Nanobody design against a halobacterial ArsR family regulator

The target is an ArsR family transcriptional regulator from Halobacteria.

Target sequence: MRKSADWMTIWDDRILEIMSAEGPTSPTPLSKHEYVDIGKSGVSKRLNRMKDHGLVQELGNGVYSITPAGESYLEGELDAKSIEEGSEAENGDENAHV

Starting nanobody (VHH), numbered sequentially along the chain: EVQLVESGGGVVQPGGSLRLSCAASGFTISKDNIYWYRQAAGIERELIASINALGILFYVDSVKGRFTISRDNSENTMYLQMNSLRAEDTGLYYCAAWGPEWYLYPPLSYWGQGTLVTVSS

The predicted pose of the binder on its target:
């Protein structure tokens, strides 16, 4: 069970799921995805908000990737509210995604 | 002691092929997100391809079908096979990684020095 934060919307979950299954992507293909029902501008806003909270990372050229924190959120192992509270640098004791 | 060392760059004619290597030390390449970037003179460094720890591949449109990432986990090395090279592929090619301590440092904190690819007749 996922532990979302107040700033998150259902579109964030769907975007993270797409990125987890399909790899890096950008706002345009995301906005045309069958599971995403918001436009390119809305997708960009969601990606930037999630980037500010460490769930995605911008790779350049408008391309984003899900992060290990984003994967942990999808698996119900990360509480996104702890990130919303200005997460501490200290909270990384098993980010060894490798 | 995380290091990334690129090699395999050189001069090639249009339509030719090159295989770049990214040898990693200080971390296990198969457990990280590894990226290829390139930079032409006077241009911002651009992402071209990646492979993540799960083996999911990504290529930007300009290289799809021409470039292929692979890795050899026994040699801790990632490769970029570049076919059908064009003049616009000329540039300095870098590999980059998140590294084992991404939670202490910004993502993409580890970069190689680059290997030069020149496509010219």
């Amino acid at each position: 069970m996922r532990k979302s934060a107040d700033w998150m919307t259902i579109w964030d979950d769907r975007i993270l799921e797409i990125m987890s299954a399909e790899g890096p992507t950008s706002p345009t293909p995301l906005s045309k995805h069958e599971y995403v029902d918001i436009g390119k501008s809305g997708v960009s806003k969601r990606l930037n908000r999630m980037k500010d909270h460490g769930l995605v990372q911008e790779l350049g050229n408008g391309v984003y990737s899900i992060t290990p924190a984003g994967e942990s959120y999808l698996e119900g192992e990360l509480d996104a509210k702890s990130i919303e509270e200005g997460s501490e640098a200290e909270n990384g004791d098993e980010n060894a995604h490798v | 002691e995380v290091q990334l060392v690129e090699s395999g760059g050189g001069v090639v004619q249009p339509g030719g092929s090159l295989r770049l290597s990214c040898a990693a030390s200080g971390f296990t390449i198969s457990k990280d997100n590894i990226y290829w970037y390139r930079q032409a003179a006077g241009i911002e460094r651009e992402l071209i391809a990646s492979i993540n720890a799960l083996g999911i591949l990504f290529y930007v449109d300009s290289v799809k079908g021409r470039f292929t990432i692979s890795r050899d986990n026994s040699e801790n090395t990632m490769y970029l096979q570049m076919n059908s090279l064009r003049a616009e592929d000329t540039g300095l090619y870098y590999c980059a990684a998140w590294g084992p301590e991404w939670y202490l440092y910004p993502p993409l904190s580890y970069w190689g020095q680059g290997t030069l690819v020149t496509v010219s007749s």

All structures and effects on binding described here are computed predictions, not measurements.

Mutant 1. W98Q+G99Q places two glutamines in the binder's CDR3. The starting design, the first reference, has no reliable placement on the target, so the old residues have no assignable contacts. Predicted binding is about unchanged. The mutant cannot be placed reliably either, and it is dropped.

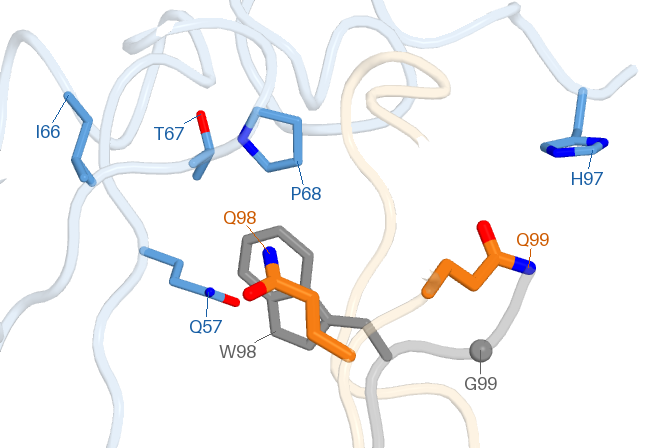
W98Q+G99Q with target Q57, I66, T67 and P68; in close-ups, old side chains are gray, new ones orange and target residues blue. The close-ups each come from a single predicted structure, whose polar contacts are dashed; some don't hold up in repeat predictions, and the text doesn't count them.

Mutant 2. N33W replaces a small polar CDR1 residue, whose partners are unknown, with a large aromatic one. The change is computed to be neutral and is not kept. The binding mode remains undefined.

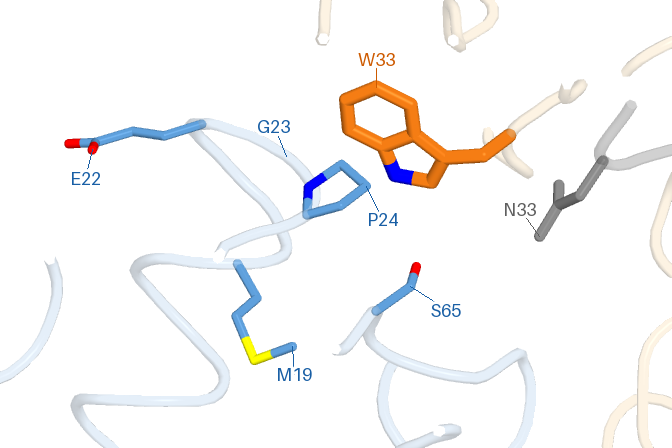
N33W with target M19, E22, P24 and S65.

Mutant 3. Y103L swaps a CDR3 tyrosine, also without assignable contacts, for leucine. It makes essentially no difference to predicted binding. The placement is still uncertain, and the starting design stays the reference.

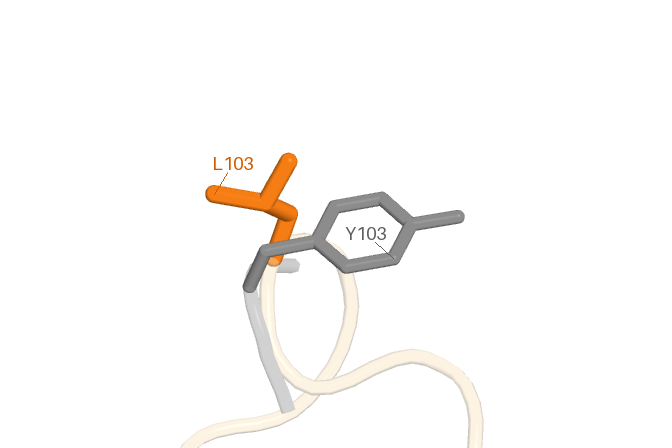
Y103L, with the old binder overlaid on the new pose and no target residue near enough to draw.

Mutant 4. L54K+P100V adds a positive charge to CDR2 and removes a proline from CDR3; neither old residue has defined contacts. The pair is predicted to boost binding and becomes the reference. The binder now has a credible placement, in which K54 forms a hydrogen bond to target S20 and a salt bridge with target E71, while V100 makes no consistent contact. The lysine plausibly anchors CDR2, though freeing the loop from a proline may also contribute.

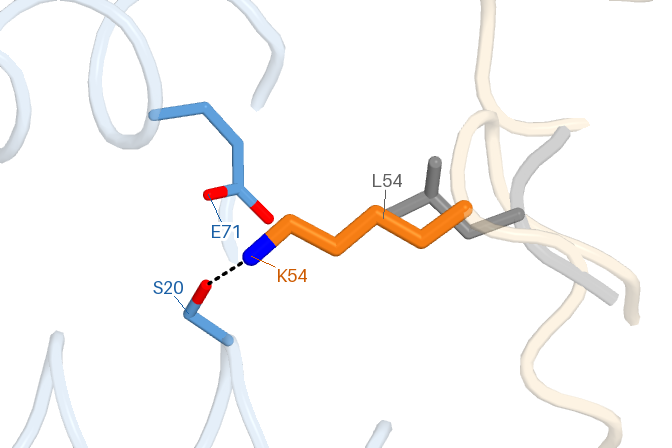
L54K with target S20 and E71.

Mutant 5. W102D puts aspartate in place of a CDR3 tryptophan that rests against target P68 and A69. Computed binding stays about level, and the reference is retained. The binder shifts, and D102 only grazes P68, which suggests that the tryptophan's packing adds little overall.

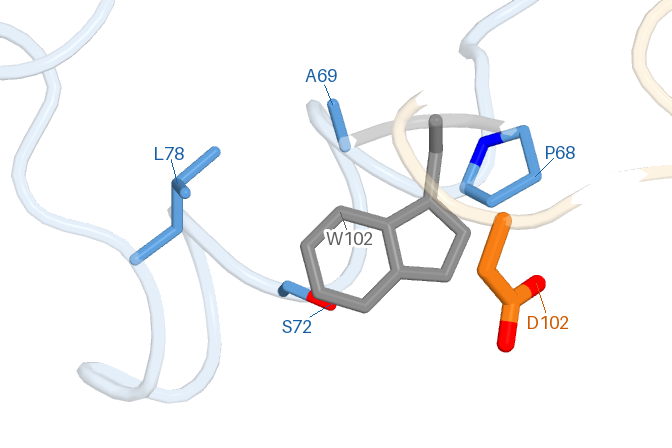
W102D with target P68, A69, S72 and L78.

Mutant 6. K54R+F58R alters two CDR2 residues: K54, which bonds to target S20 and E71, and F58, which lies against target P24 and V63. The combination is computed to be strongly unfavorable and is discarded. The binder no longer has a dependable placement. A charged arginine probably suits the nonpolar P24/V63 patch poorly, and arginine at 54 may not reproduce the lysine's geometry, but the two effects cannot be separated.

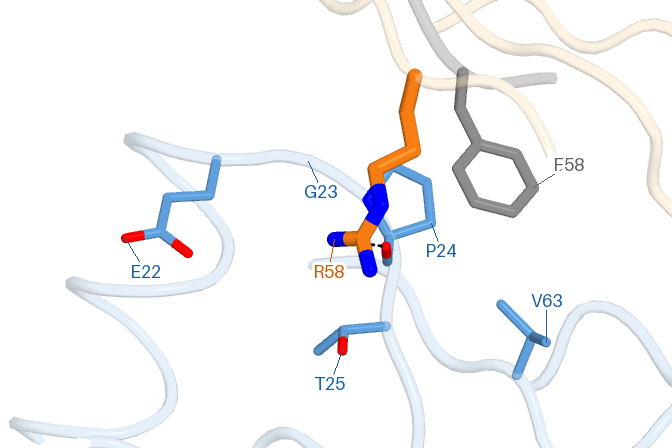
F58R with target E22, P24, T25 and V63.

Mutant 7. F58I+W102L replaces two aromatic residues with aliphatic ones. In the reference, F58 covers target P24 and V63, and W102 meets target P68 and A69. These changes are predicted to diminish binding greatly and are not kept. No trustworthy binding mode remains. Since position 102 tolerates aspartate, loss of the F58 ring is the likelier cause, although neither change is tested alone.

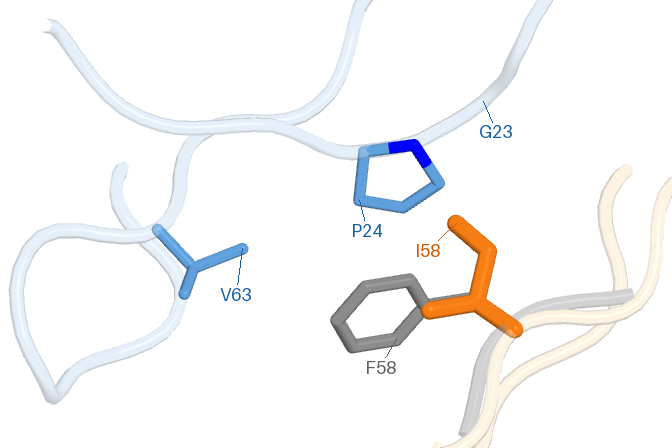
F58I overlaid on the earlier design's pose, with target G23, P24 and V63.

Mutant 8. W98Q+P107G changes both ends of CDR3. W98 lies along target Q57, E58 and L59, while P107 has no stable partner. This pair is computed to be favorable and is carried forward as the reference. Q98 hydrogen-bonds to Q57 and contacts target P68, and G107 brushes Q57. As the binder shifts, its N33 loses a hydrogen bond to the backbone of target I66, and its Y105 loses a hydrogen bond and packing with target D52. A slimmer polar residue and a flexible glycine may let the loop settle better. W98Q brings no gain in mutant 1, so any benefit from it seems to depend on context.

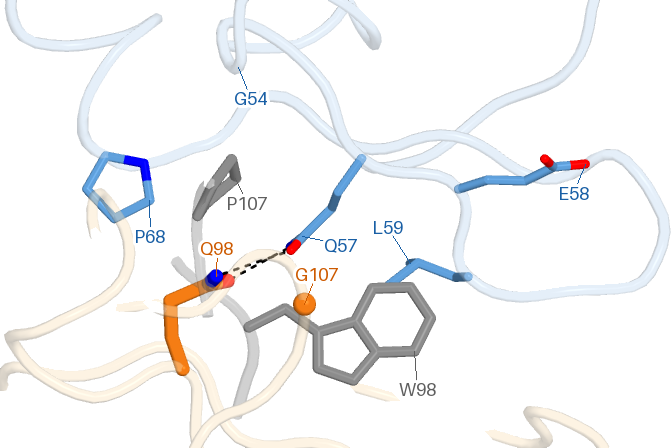
W98Q+P107G with target Q57, E58, L59 and P68.

Mutant 9. L108E introduces a negative charge at a CDR3 leucine that only lightly touches target Q57. It is predicted to diminish binding sharply, so leucine stays. E108 finds no lasting contact, the binder moves, and its Q98 comes off target P68. The lost leucine contact is too small to explain this; the leucine may support the loop's shape, or the acidic target may repel glutamate.

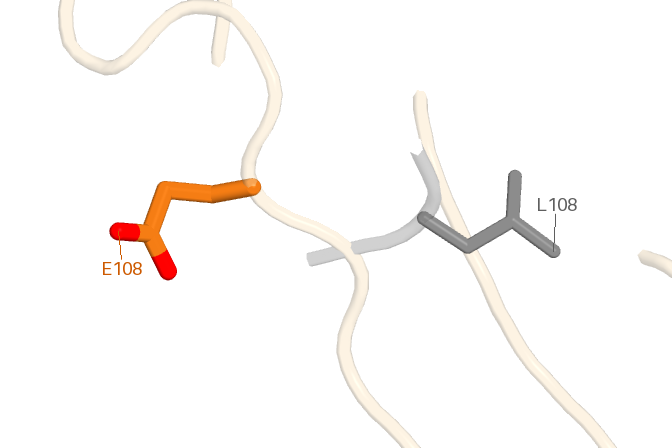
L108E, with the old binder overlaid on the new pose and no target residue within drawing range.

Mutant 10. Y35L+F58Y changes CDR1's Y35, which hydrogen-bonds to target Q57 and leans on target L59, and adds a hydroxyl to the ring over target P24 and V63. The result is computed to be unfavorable, and the reference stands. Both new residues keep the packing, and binder Y37 gains contact with L59, but the hydrogen bond from position 35 is gone and Q98 leaves target P68 as the binder shifts. Those losses may account for the decline, though a cost from Y58 is not excluded.

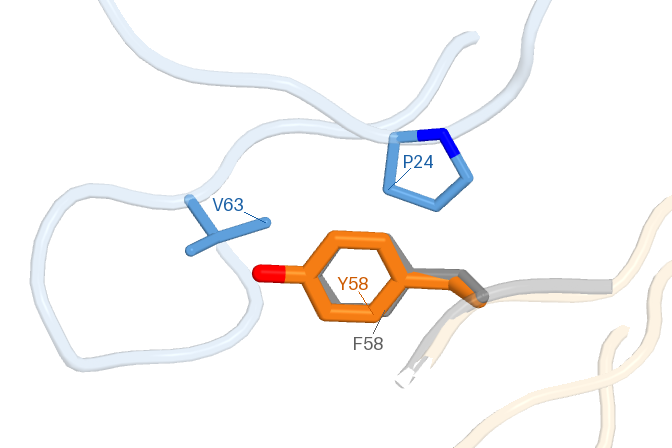
F58Y with target P24 and V63.

Mutant 11. S50Y+L108T enlarges a CDR2 serine that just reaches target P24 and shortens the leucine that grazes target Q57. Predicted binding falls steeply, and neither change is kept. Y50 presses against target P24 and S65, while T108 has no consistent contact. In the shifted complex, binder W102 trades target A69 for T67, and Q98 loses target P68. The bulky tyrosine may push the binder out of position, but removing L108, costly in mutant 9, could matter as much.

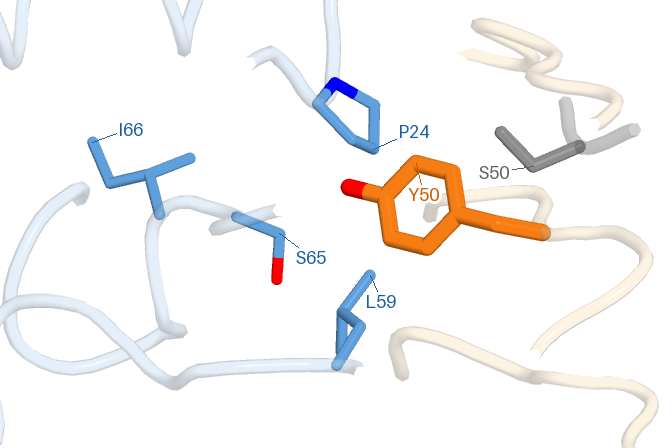
S50Y with target P24, L59, S65 and I66.

Mutant 12. S50R changes only that serine beside target P24. It is computed to be highly unfavorable and is dropped. The binder cannot be placed with confidence, so no contacts explain the result. Together with mutant 11, it suggests that position 50 has little room for a large side chain.

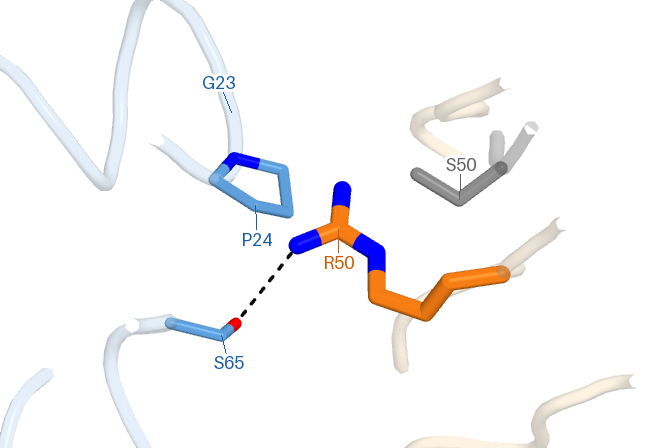
S50R with target G23, P24 and S65.

Mutant 13. I56L+Y103T alters a CDR2 isoleucine that sits on target A21 and a CDR3 tyrosine with no regular partner. The pair is predicted to diminish binding and is set aside. L56 contacts target E22 instead, and T103 stays unengaged. The shifted binder gains a hydrogen bond from its L47 backbone to target N61, but Y35 loses its bond to target Q57, and W102 leaves target P68 and A69. Different branching at 56 may reposition the binder, though T103 could also reshape CDR3.

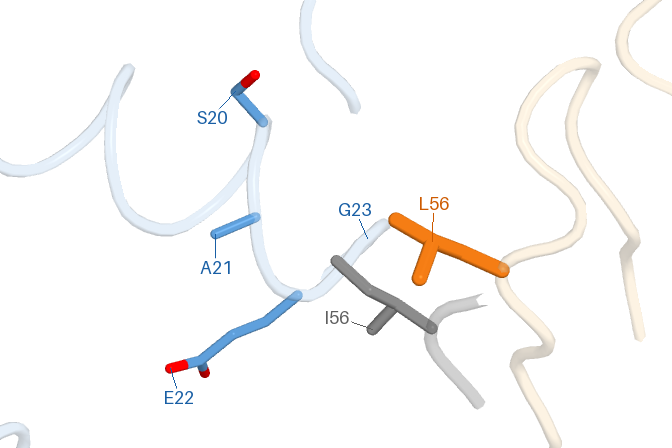
I56L with target S20, A21, E22 and G23.

Mutant 14. Y35I+F58H replaces the tyrosine that meets target Q57 and L59 and the phenylalanine on target P24 and V63. Together they are computed to be unfavorable, leaving the reference in place. The binder adopts a different pose, with I35 still against L59 and H58 against P24 and V63. Isoleucine is smaller than tyrosine and cannot bond to Q57, and histidine is more polar than phenylalanine; either could be responsible.

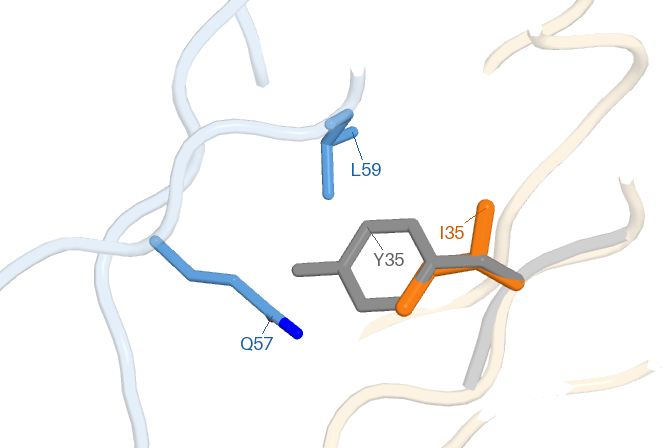
Y35I with target Q57 and L59, the old binder overlaid on the new pose.

Mutant 15. P106S replaces a CDR3 proline that has no persistent target contact. The change is predicted to boost binding, and this mutant becomes the reference. S106 only skims target Q57 and D93, but the interface rearranges. Binder V100 now meets target P68, and binder L104 rests on target A69 and forms a backbone-to-backbone hydrogen bond with it. W102 gives up those two residues, and Y35 loses its bond to Q57. The gain probably comes from releasing the proline's constraint on the loop.

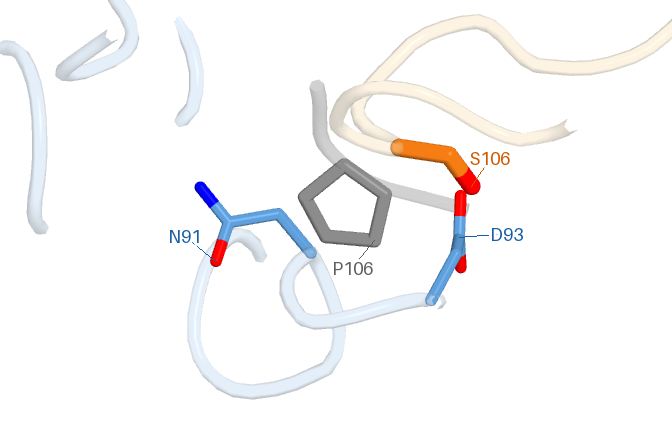
P106S with target N91 and D93.

Mutant 16. E101S removes a CDR3 charge that has no steady partner on the target. This is computed to be unfavorable, so glutamate is retained. S101 is likewise unengaged, but the binder shifts. Its Y35 regains the bond to target Q57, while V100 leaves target P68, L104 loses its backbone bond to target A69, and Y105 leaves target G54. E101 may therefore help indirectly by maintaining the loop's conformation.

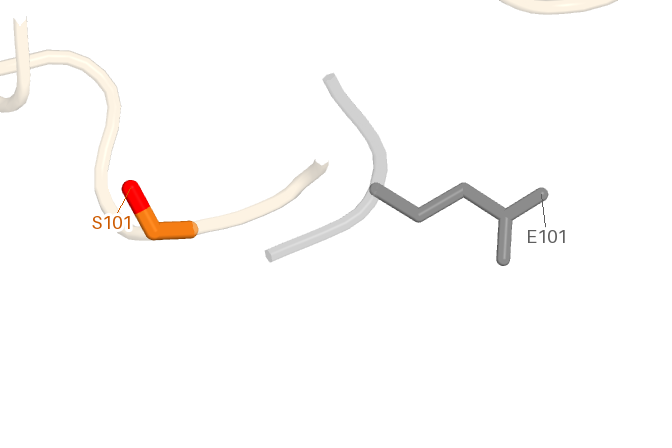
E101S, with the old binder overlaid on the new pose and no target residue close enough to show.

Mutant 17. N33W+S106R enlarges N33, which now has no stable contact, and S106, which lightly touches target Q57 and D93. The mutant is predicted to diminish binding and is not adopted. W33 spreads over target I66, T67, P68 and E71, R106 grazes target Q57 and N95, and binder Y105 loses target S87. The contacts do not clearly explain the decline; W33 might crowd E71, the partner of binder K54, or R106 might disturb CDR3.

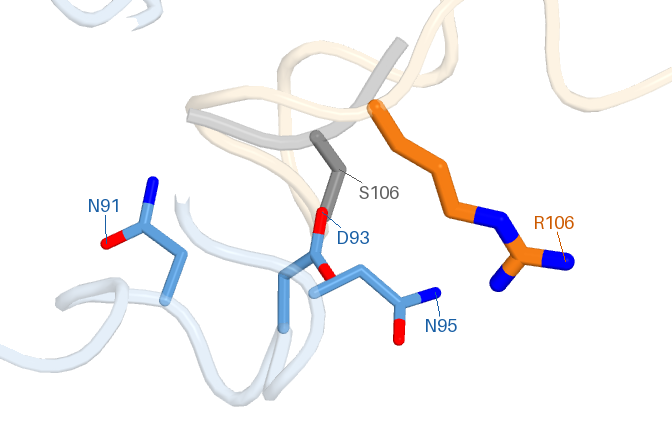
S106R with target N91, D93 and N95.

The best design is mutant 15, which carries L54K+W98Q+P100V+P106S+P107G. It is predicted to bind far better than the start, with moderate confidence in the modelled interface.

Final sequence: EVQLVESGGGVVQPGGSLRLSCAASGFTISKDNIYWYRQAAGIERELIASINAKGILFYVDSVKGRFTISRDNSENTMYLQMNSLRAEDTGLYYCAAQGVEWYLYSGLSYWGQGTLVTVSS

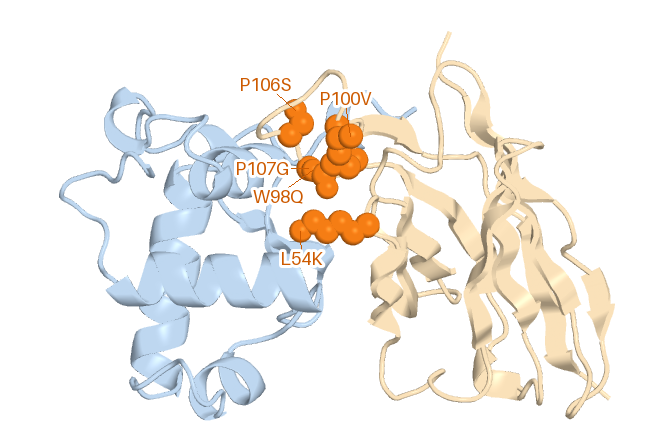
The final complex, with the target pale blue, the binder pale orange and side chains that differ from the start as orange spheres.

In CDR2, the predictions favor lysine at 54 to pair with target S20 and E71, isoleucine at 56 against target A21, and a nonpolar aromatic ring at 58 over target P24 and V63. Nearby, binder Y35 and framework L47 supply hydrophobic surface for target L59, whose backbone hydrogen-bonds to framework Y37.

In CDR3, they favor a loop relieved of its prolines and gathered around target P68 and A69. Polar Q98 bonds to target Q57 and touches P68, aliphatic V100 and L104 cover P68, and the L104 backbone pairs with A69. Aromatic Y105 contacts target G54, A69, I83 and S87.

The predictions argue against bulk at binder position 50 and against replacing E101 or L108, even though these residues hardly touch the target. Replacing Y35, I56 or F58 also looks unfavorable, though only paired changes support this. Extra contacts from a large side chain do not by themselves improve predicted binding, so each change is best judged by what it does to the rest of the interface.